# A minibinder at the phenylalanine loop of an acylphosphatase

A phenylalanine in a loop of the acylphosphatase from Jeotgalibaca was the landmark of this binding site. Two helices of a 90-residue minibinder gathered around its aromatic ring.

Target sequence: MKKKMIVVKGRVQGVGFRYVTKQLADELEIKGTVANQDDGSVYIEAQGSDEQMERFITKLKNNPTPFSKVETIDITDSEKLDNFISFKITN

Starting binder sequence: SDDDLYPVTREGLVEFMRRIKVPEKMIEKLGNALKRKLKRAKSEKERRRIFRKAKKLVREAKKIIDMAEAKGDDFLDELADSVEEVIESL

Computed backbone of the complex, before any changes:
Amino acid sequence: MKKKMIVVKGRVQGVGFRYVTKQLADELEIKGTVANQDDGSVYIEAQGSDEQMERFITKLKNNPTPFSKVETIDITDSEKLDNFISFKITN
Amino acid sequence: SDDDLYPVTREGLVEFMRRIKVPEKMIEKLGNALKRKLKRAKSEKERRRIFRKAKKLVREAKKIIDMAEAKGDDFLDELADSVEEVIESL
Repeated sequence: MKKKMIVVKGRVQGVGFRYVTKQLADELEIKGTVANQDDGSVYIEAQGSDEQMERFITKLKNNPTPFSKVETIDITDSEKLDNFISFKITN
Repeated sequence: SDDDLYPVTREGLVEFMRRIKVPEKMIEKLGNALKRKLKRAKSEKERRRIFRKAKKLVREAKKIIDMAEAKGDDFLDELADSVEEVIESL
């Protein structure tokens, strides 16, 4: 199990991206958080099985709503695990 | 089903949007986007396909609005712009 810190850039705010991200995370049993950033990006912290994480990231890359336009996804692994019990929108 | 209840026109989409309770501030913009797209269609088959896809997009937008209900200030304006862009690209 790995914690990933994910920065998503593109047309990703105001298009339902955070809400669909939470729905997808709940379906895949991914725990963590999603938040809008002041620079227009979306920041995600996510923990889950390697298999479900791969599916989660793939779906994010492929525009999880018809209105989003994902331009880049930057992923950083974390050696430190958090005790997430759910997936939450924090901003 | 409900797909056959609405004429393949701007007014048909407007009626559909009202029926599923799309916020009024979005309806004119999205109806006009459909009208512009239908004007460029080359066949009745293409017009029906565009209309069916536009209804699906409006349903997806409504679903997103419902998920974000408590947070919906300028969000509706931004979402409406995004939906308009996708309708015009059908």

At the outset, the target's Phe67 touched Leu57, Glu60, Ala61 and Ile64 on binder helix 3, and Leu79, Val83 and Val86 on helix 4. The binder's Met67 and Ala68 lay against target Tyr19, and its Glu85 formed a salt bridge with target Arg11. Every structure here, and every gain, loss or lack of change, was computed rather than measured.

## The two helices and the binder's loops

Trial 1 combined K71L in helix 3 with S82D in helix 4 and was predicted to destabilize the complex greatly. Lys71 had no lasting partner, while Ser82 grazed the target's Arg11, Val15 and Phe67. The variant could not be placed reliably on the target. A carboxylate beside two nonpolar side chains may have been costly to strip of water, although the two mutations were not separated.

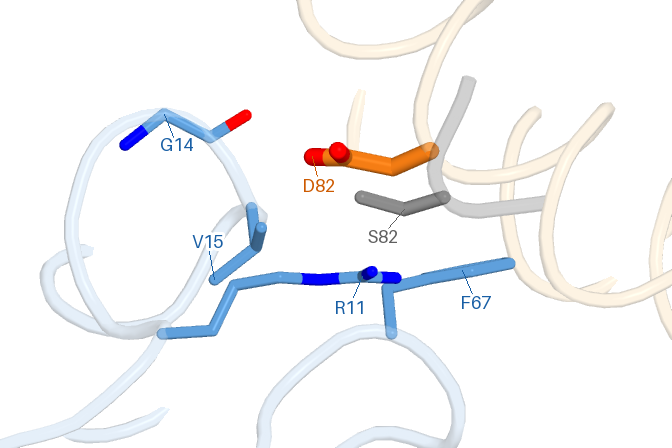
S82D beside target Arg11, Gly14, Val15 and Phe67, with the old side chain gray, the new one orange and target residues blue. Throughout, dashed lines are the polar contacts of just the one model drawn; some don't hold up in repeat predictions, and the text doesn't count them.

In trial 2, A61I and L79Y were predicted to destabilize the complex severely. Ala61 had rested on target Phe67, and Leu79 on Val15 and Phe67. No dependable binding arrangement emerged. Both replacements were larger, so either could have crowded the ring.

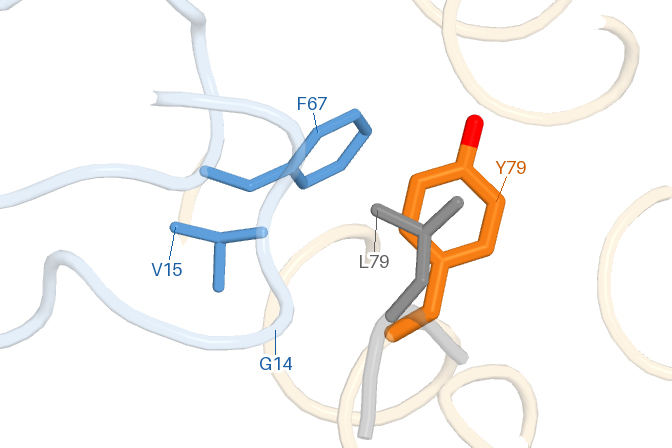
L79Y with target Gly14, Val15 and Phe67.

Trial 3 paired K21G in a loop with K39A in helix 2, and the predicted stability of the complex was essentially unchanged. Neither position held a persistent target contact before or after, which probably explained the indifference. The starting sequence remained the best design so far.

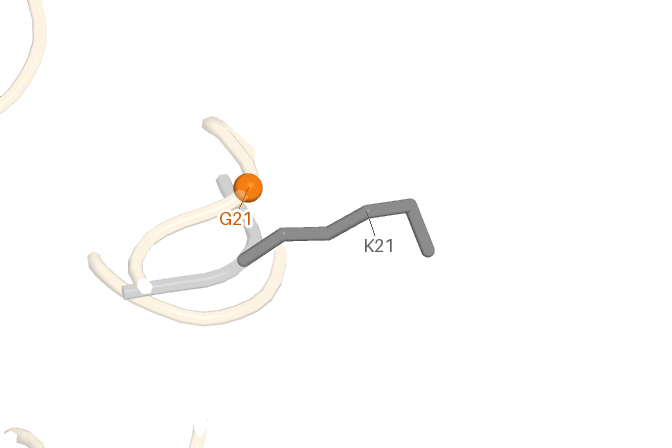
K21G, with no target residue near enough to be drawn.

F75N in a loop and L79E in helix 4, tested in trial 4, were predicted to destabilize the complex strongly. Phe75 had no consistent target contact at this stage, whereas Leu79 covered target Val15 and Phe67. The variant's position was uncertain, but putting a charge against that hydrophobic patch was a plausible cause.

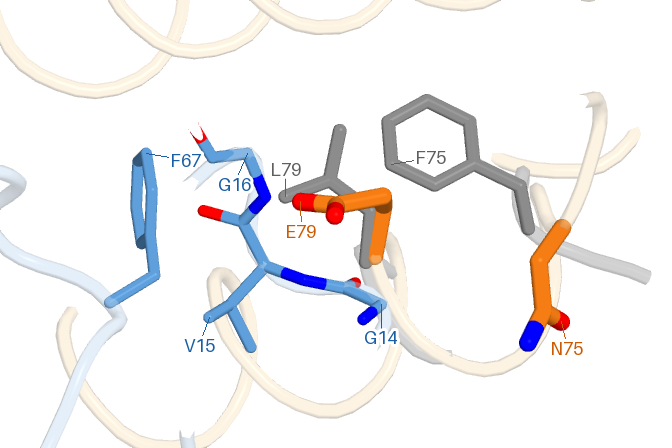
L79E and F75N, overlaid on the earlier design's pose, with target Gly14, Val15, Gly16 and Phe67.

## Around the target's Arg11 and Phe67

Trial 5 reversed a charge on helix 4 with E85R, which was predicted to stabilize the complex. The salt bridge to target Arg11 gave way to two neighboring positive charges, but the new arginine also lay against Arg11 and hydrogen-bonded to the backbone of Phe67. Arginine's flat guanidinium group can both stack and donate hydrogen bonds, and these contacts may have outweighed the repulsion. E85R was carried forward.

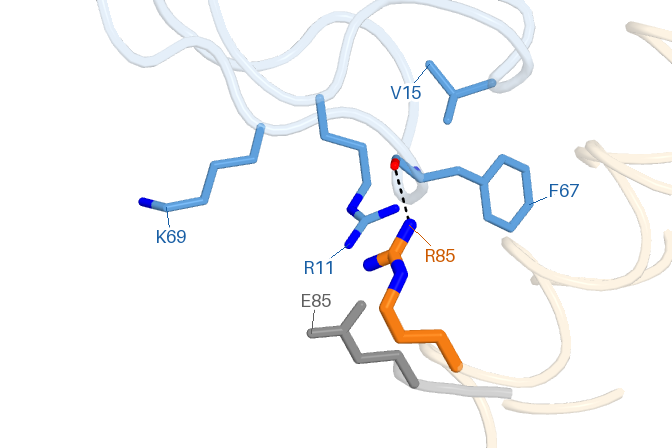
E85R with target Arg11, Val15, Phe67 and Lys69.

The single mutation of trial 6, A61S in helix 3, was predicted to destabilize the complex. Serine touched target Phe67 just as alanine had, so the contacts alone offered no explanation. Its hydroxyl may have suited the nonpolar surroundings poorly, and serine also favors helices less than alanine does.

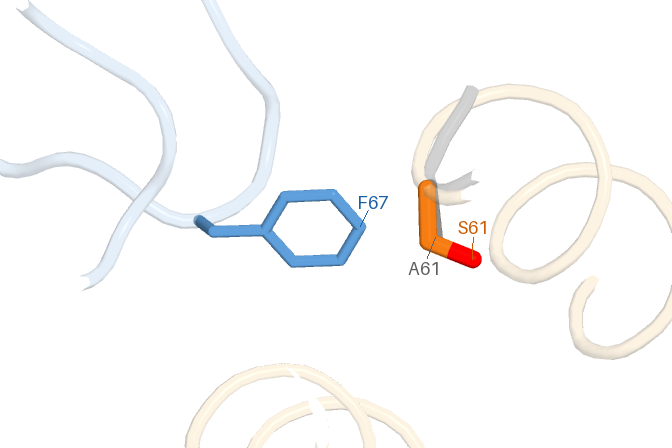
A61S with target Phe67.

Trial 7 introduced L57F on the same helix and was predicted to destabilize the complex substantially. Leucine had fitted against target Pro66 and Phe67, while the variant found no convincing placement. Both side chains are hydrophobic, which suggested that the size or rigidity of the ring was the problem.

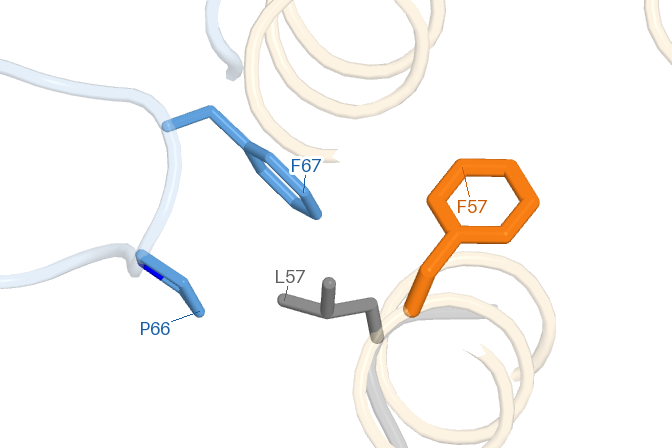
L57F, overlaid on the earlier design's pose, with target Pro66 and Phe67.

## Between the target's Gly14 and Tyr19

In trial 8, D73E in the loop between helices 3 and 4 and S82A in helix 4 were together predicted to stabilize the complex. Asp73 had lacked a regular partner. Glu73, one methylene longer, formed a salt bridge with target Arg18 and both touched and hydrogen-bonded to Tyr19. Ser82 had by then been contacting target Phe67 and hydrogen-bonding to the Gly14 backbone, whereas Ala82 only brushed Arg11, Val15 and Phe67.

Elsewhere, binder Ile64 exchanged target Thr65 for Val15 and Tyr19, and binder Lys71 reached target Ile89. Binder Arg85 lost its packing and its backbone hydrogen bond. Glutamate's longer reach offered a reasonable explanation for the gain, but neither mutation was tested alone. Both were kept.

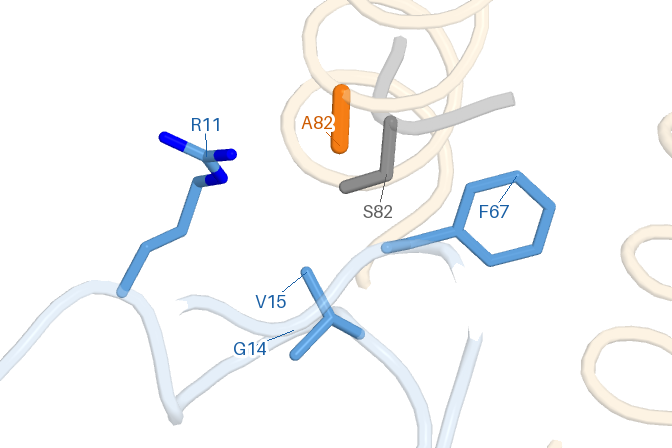
S82A with target Arg11, Gly14, Val15 and Phe67.

Trial 9 combined E73A with E78Y in helix 4, and the pair was predicted to destabilize the complex greatly. Alanine could not reproduce Glu73's polar bonds to target Arg18 and Tyr19, while tyrosine added bulk where Glu78 had only skimmed target Gly14. Either could explain why no reliable binding geometry was found.

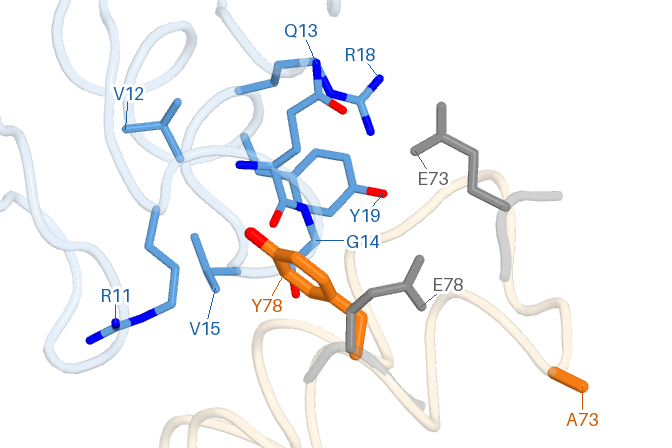
E78Y and E73A, overlaid on the earlier design's pose, with target residues including Arg11, Gly14, Arg18 and Tyr19.

F75Q and L79P, in trial 10, were predicted to destabilize the complex severely. In the best design so far, Phe75 now lay against target Gly14 and Tyr19, and Leu79 against Phe67. The variant could not be positioned with confidence. Glutamine removed an aromatic surface, and proline, which lacks a backbone amide hydrogen, may have distorted helix 4.

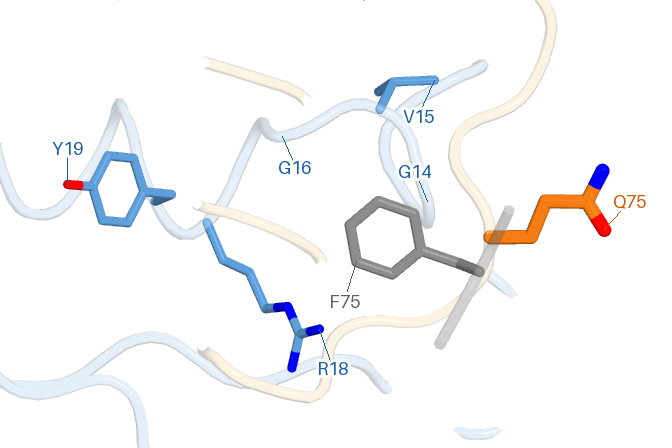
F75Q with target Gly14, Val15, Gly16, Arg18 and Tyr19.

## The charged flanks and helix 3

Trial 11 joined K71R to R85E and was predicted to stabilize the complex. Arg71 kept the lysine's contacts with target Tyr19 and Ile89, though it came close to the positive Arg18. At binder position 85, the restored glutamate replaced a like-charge encounter with salt bridges to target Arg11 and Lys69. Binder Ala82 also settled against Arg11.

Both mutations entered the best design so far. Since the opposite change at position 85 had helped in trial 5, either its preference depended on the surrounding sequence or K71R supplied the gain.

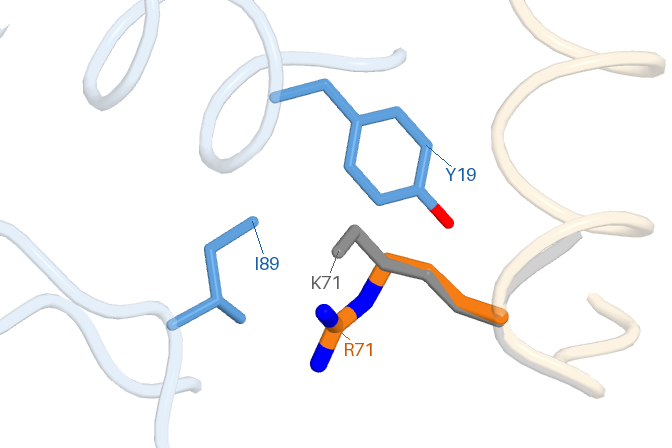
K71R with target Tyr19 and Ile89.

In trial 12, I64L and A68I on helix 3 were predicted to destabilize the complex strongly. Leu64 retained target Gly16 and Phe67 but lost Val15 and Tyr19. Ala68 had rested on target Tyr19, whereas Ile68 merely grazed Gly16. Binder Arg71 also lost its target neighbors, suggesting that the altered shapes had shifted this end of the helix away.

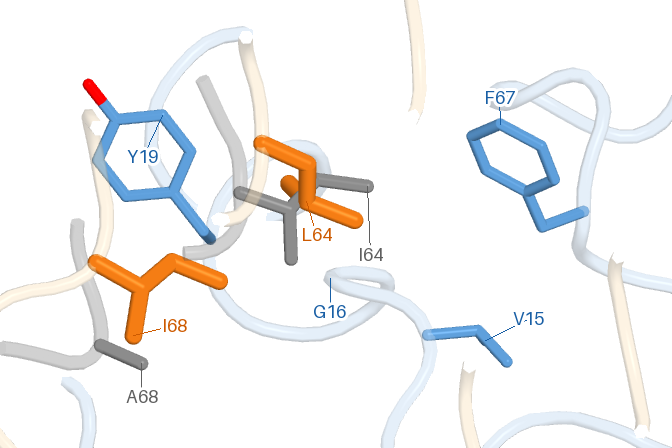
I64L and A68I with target Val15, Gly16, Tyr19 and Phe67.

R71W, alone in trial 13, was predicted to destabilize the complex by a wide margin. Arginine had lain against target Tyr19 and Ile89, but tryptophan found no lasting partner. Binder Glu73 lost its salt bridge to Arg18, and binder Ile64 lost Val15 and Tyr19. New contacts with target Gly14, Gln23 and Thr65 apparently did not compensate. A flexible, positive side chain seemed to suit this position better than a broad ring.

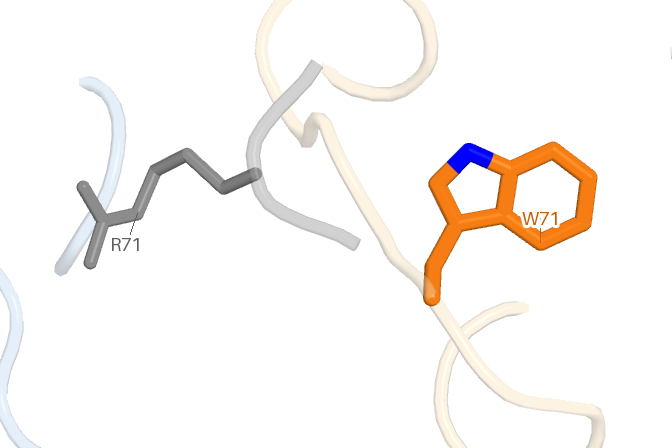
R71W, with the old binder overlaid on the new pose and no target residue near enough to be drawn.

## The surface spanning the target's Val15 and Phe67

Trial 14 placed L79M and V86K on helix 4 and was predicted to destabilize the complex greatly. Both positions still touched target Phe67. Met79 added Val15, and Lys86 touched Pro66 and hydrogen-bonded to its backbone. Other contacts appeared too, but binder Ile64 lost target Val15, Gly16 and Tyr19. That loss, or a charge beside the aromatic ring, may have outweighed the additions.

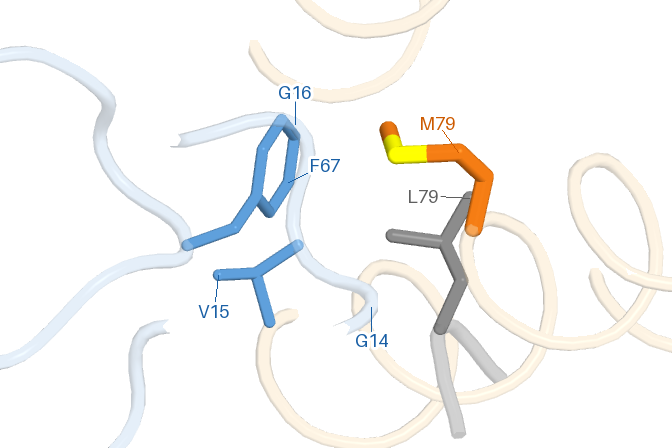
L79M with target Gly14, Val15, Gly16 and Phe67.

In trial 15, A82L was predicted to destabilize the complex severely. Alanine's methyl group had sat against target Arg11, and the leucine variant had no trustworthy placement. This part of helix 4 probably had room for only a small side chain.

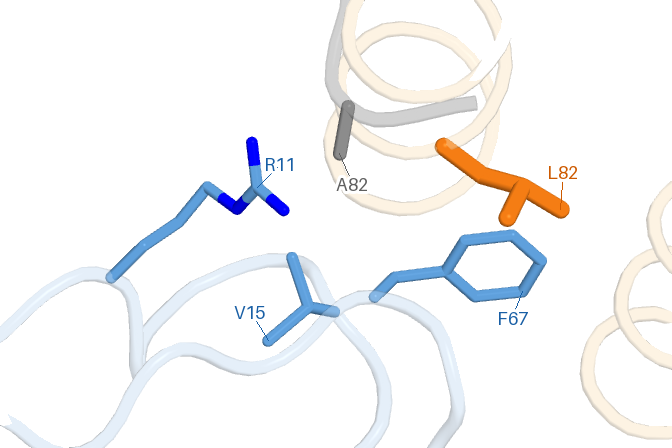
A82L, overlaid on the earlier design's pose, with target Arg11, Val15 and Phe67.

Trial 16 tested I64Y on helix 3 and left the predicted stability about the same. Tyrosine preserved contacts with target Val15, Gly16, Tyr19 and Phe67 and added Val20 and Thr65. The position evidently had room for a ring, but the broader contact brought no clear benefit, and Ile64 was retained.

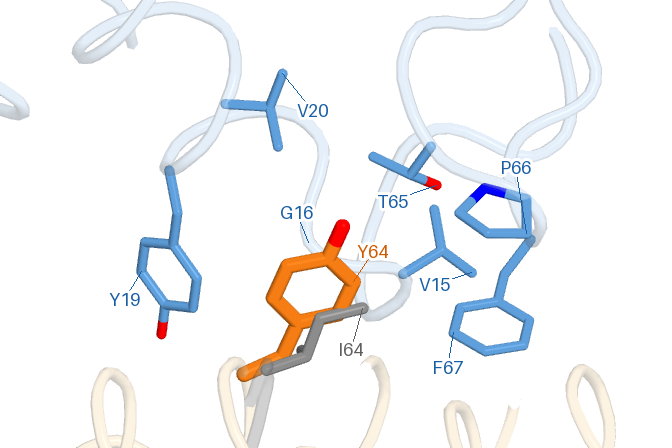
I64Y with target Val15, Gly16, Tyr19, Val20, Thr65, Pro66 and Phe67.

E73Q and A82E, in trial 17, were predicted to destabilize the complex strongly. Glu73 had bonded to target Arg18 and Tyr19, and neutral glutamine could not maintain the salt bridge. Glutamate at position 82 might have attracted target Arg11, which alanine had touched, but may have been too large. With no reliable arrangement for the variant, the cause remained open.

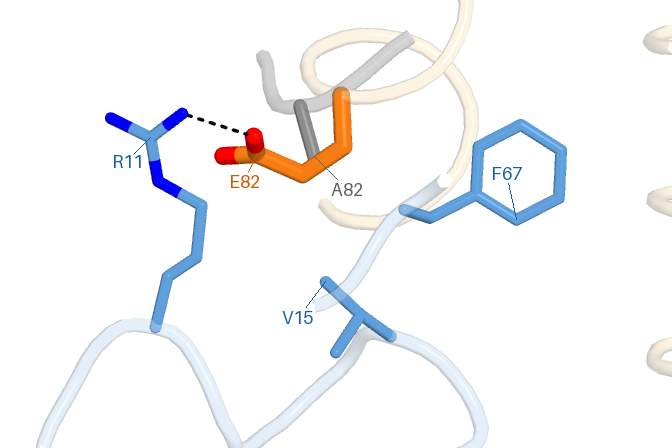
A82E with target Arg11, Val15 and Phe67.

## The whole interface

The best design overall came from trial 11. It carried K71R, D73E and S82A, with position 85 back at glutamate, and was predicted to form a far more stable complex than the starting binder.

Final binder sequence: SDDDLYPVTREGLVEFMRRIKVPEKMIEKLGNALKRKLKRAKSEKERRRIFRKAKKLVREAKKIIDMAEARGEDFLDELADAVEEVIESL

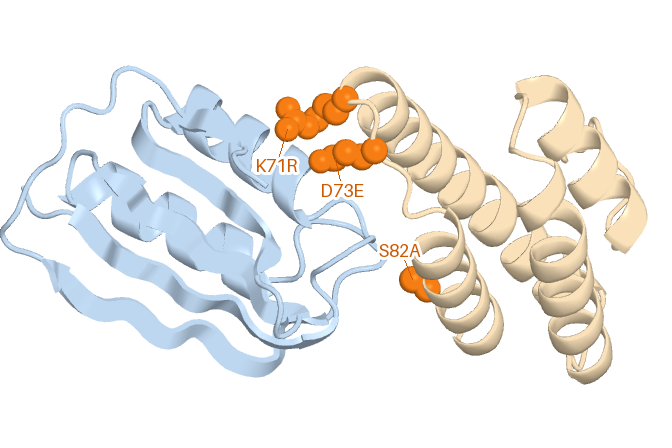
The final complex, with the target pale blue, the binder pale orange and side chains that differ from the start as orange spheres.

The predictions favored a close-fitting, largely aliphatic cradle for target Phe67, built from the binder's Leu57, Ala61, Ile64, Leu79, Val83 and Val86, with Glu60 alongside. Leucine was preferred at position 57 and alanine at 61, while 64 accepted isoleucine or tyrosine. Around target Tyr19, the favored binder offered nonpolar Met67, Ala68 and Phe75, a long positive side chain at 71, and a glutamate at 73 that reached target Arg18. Near target Arg11, it kept position 82 small, while the preferred charge at 85 remained less certain.

The predictions argued against a large ring at binder position 57 or 71, a hydroxyl at 61 and bulk at 82. Every variant that replaced Leu79 or removed the charge of Glu73 also fared much worse, although each carried a second mutation that could have shared the responsibility.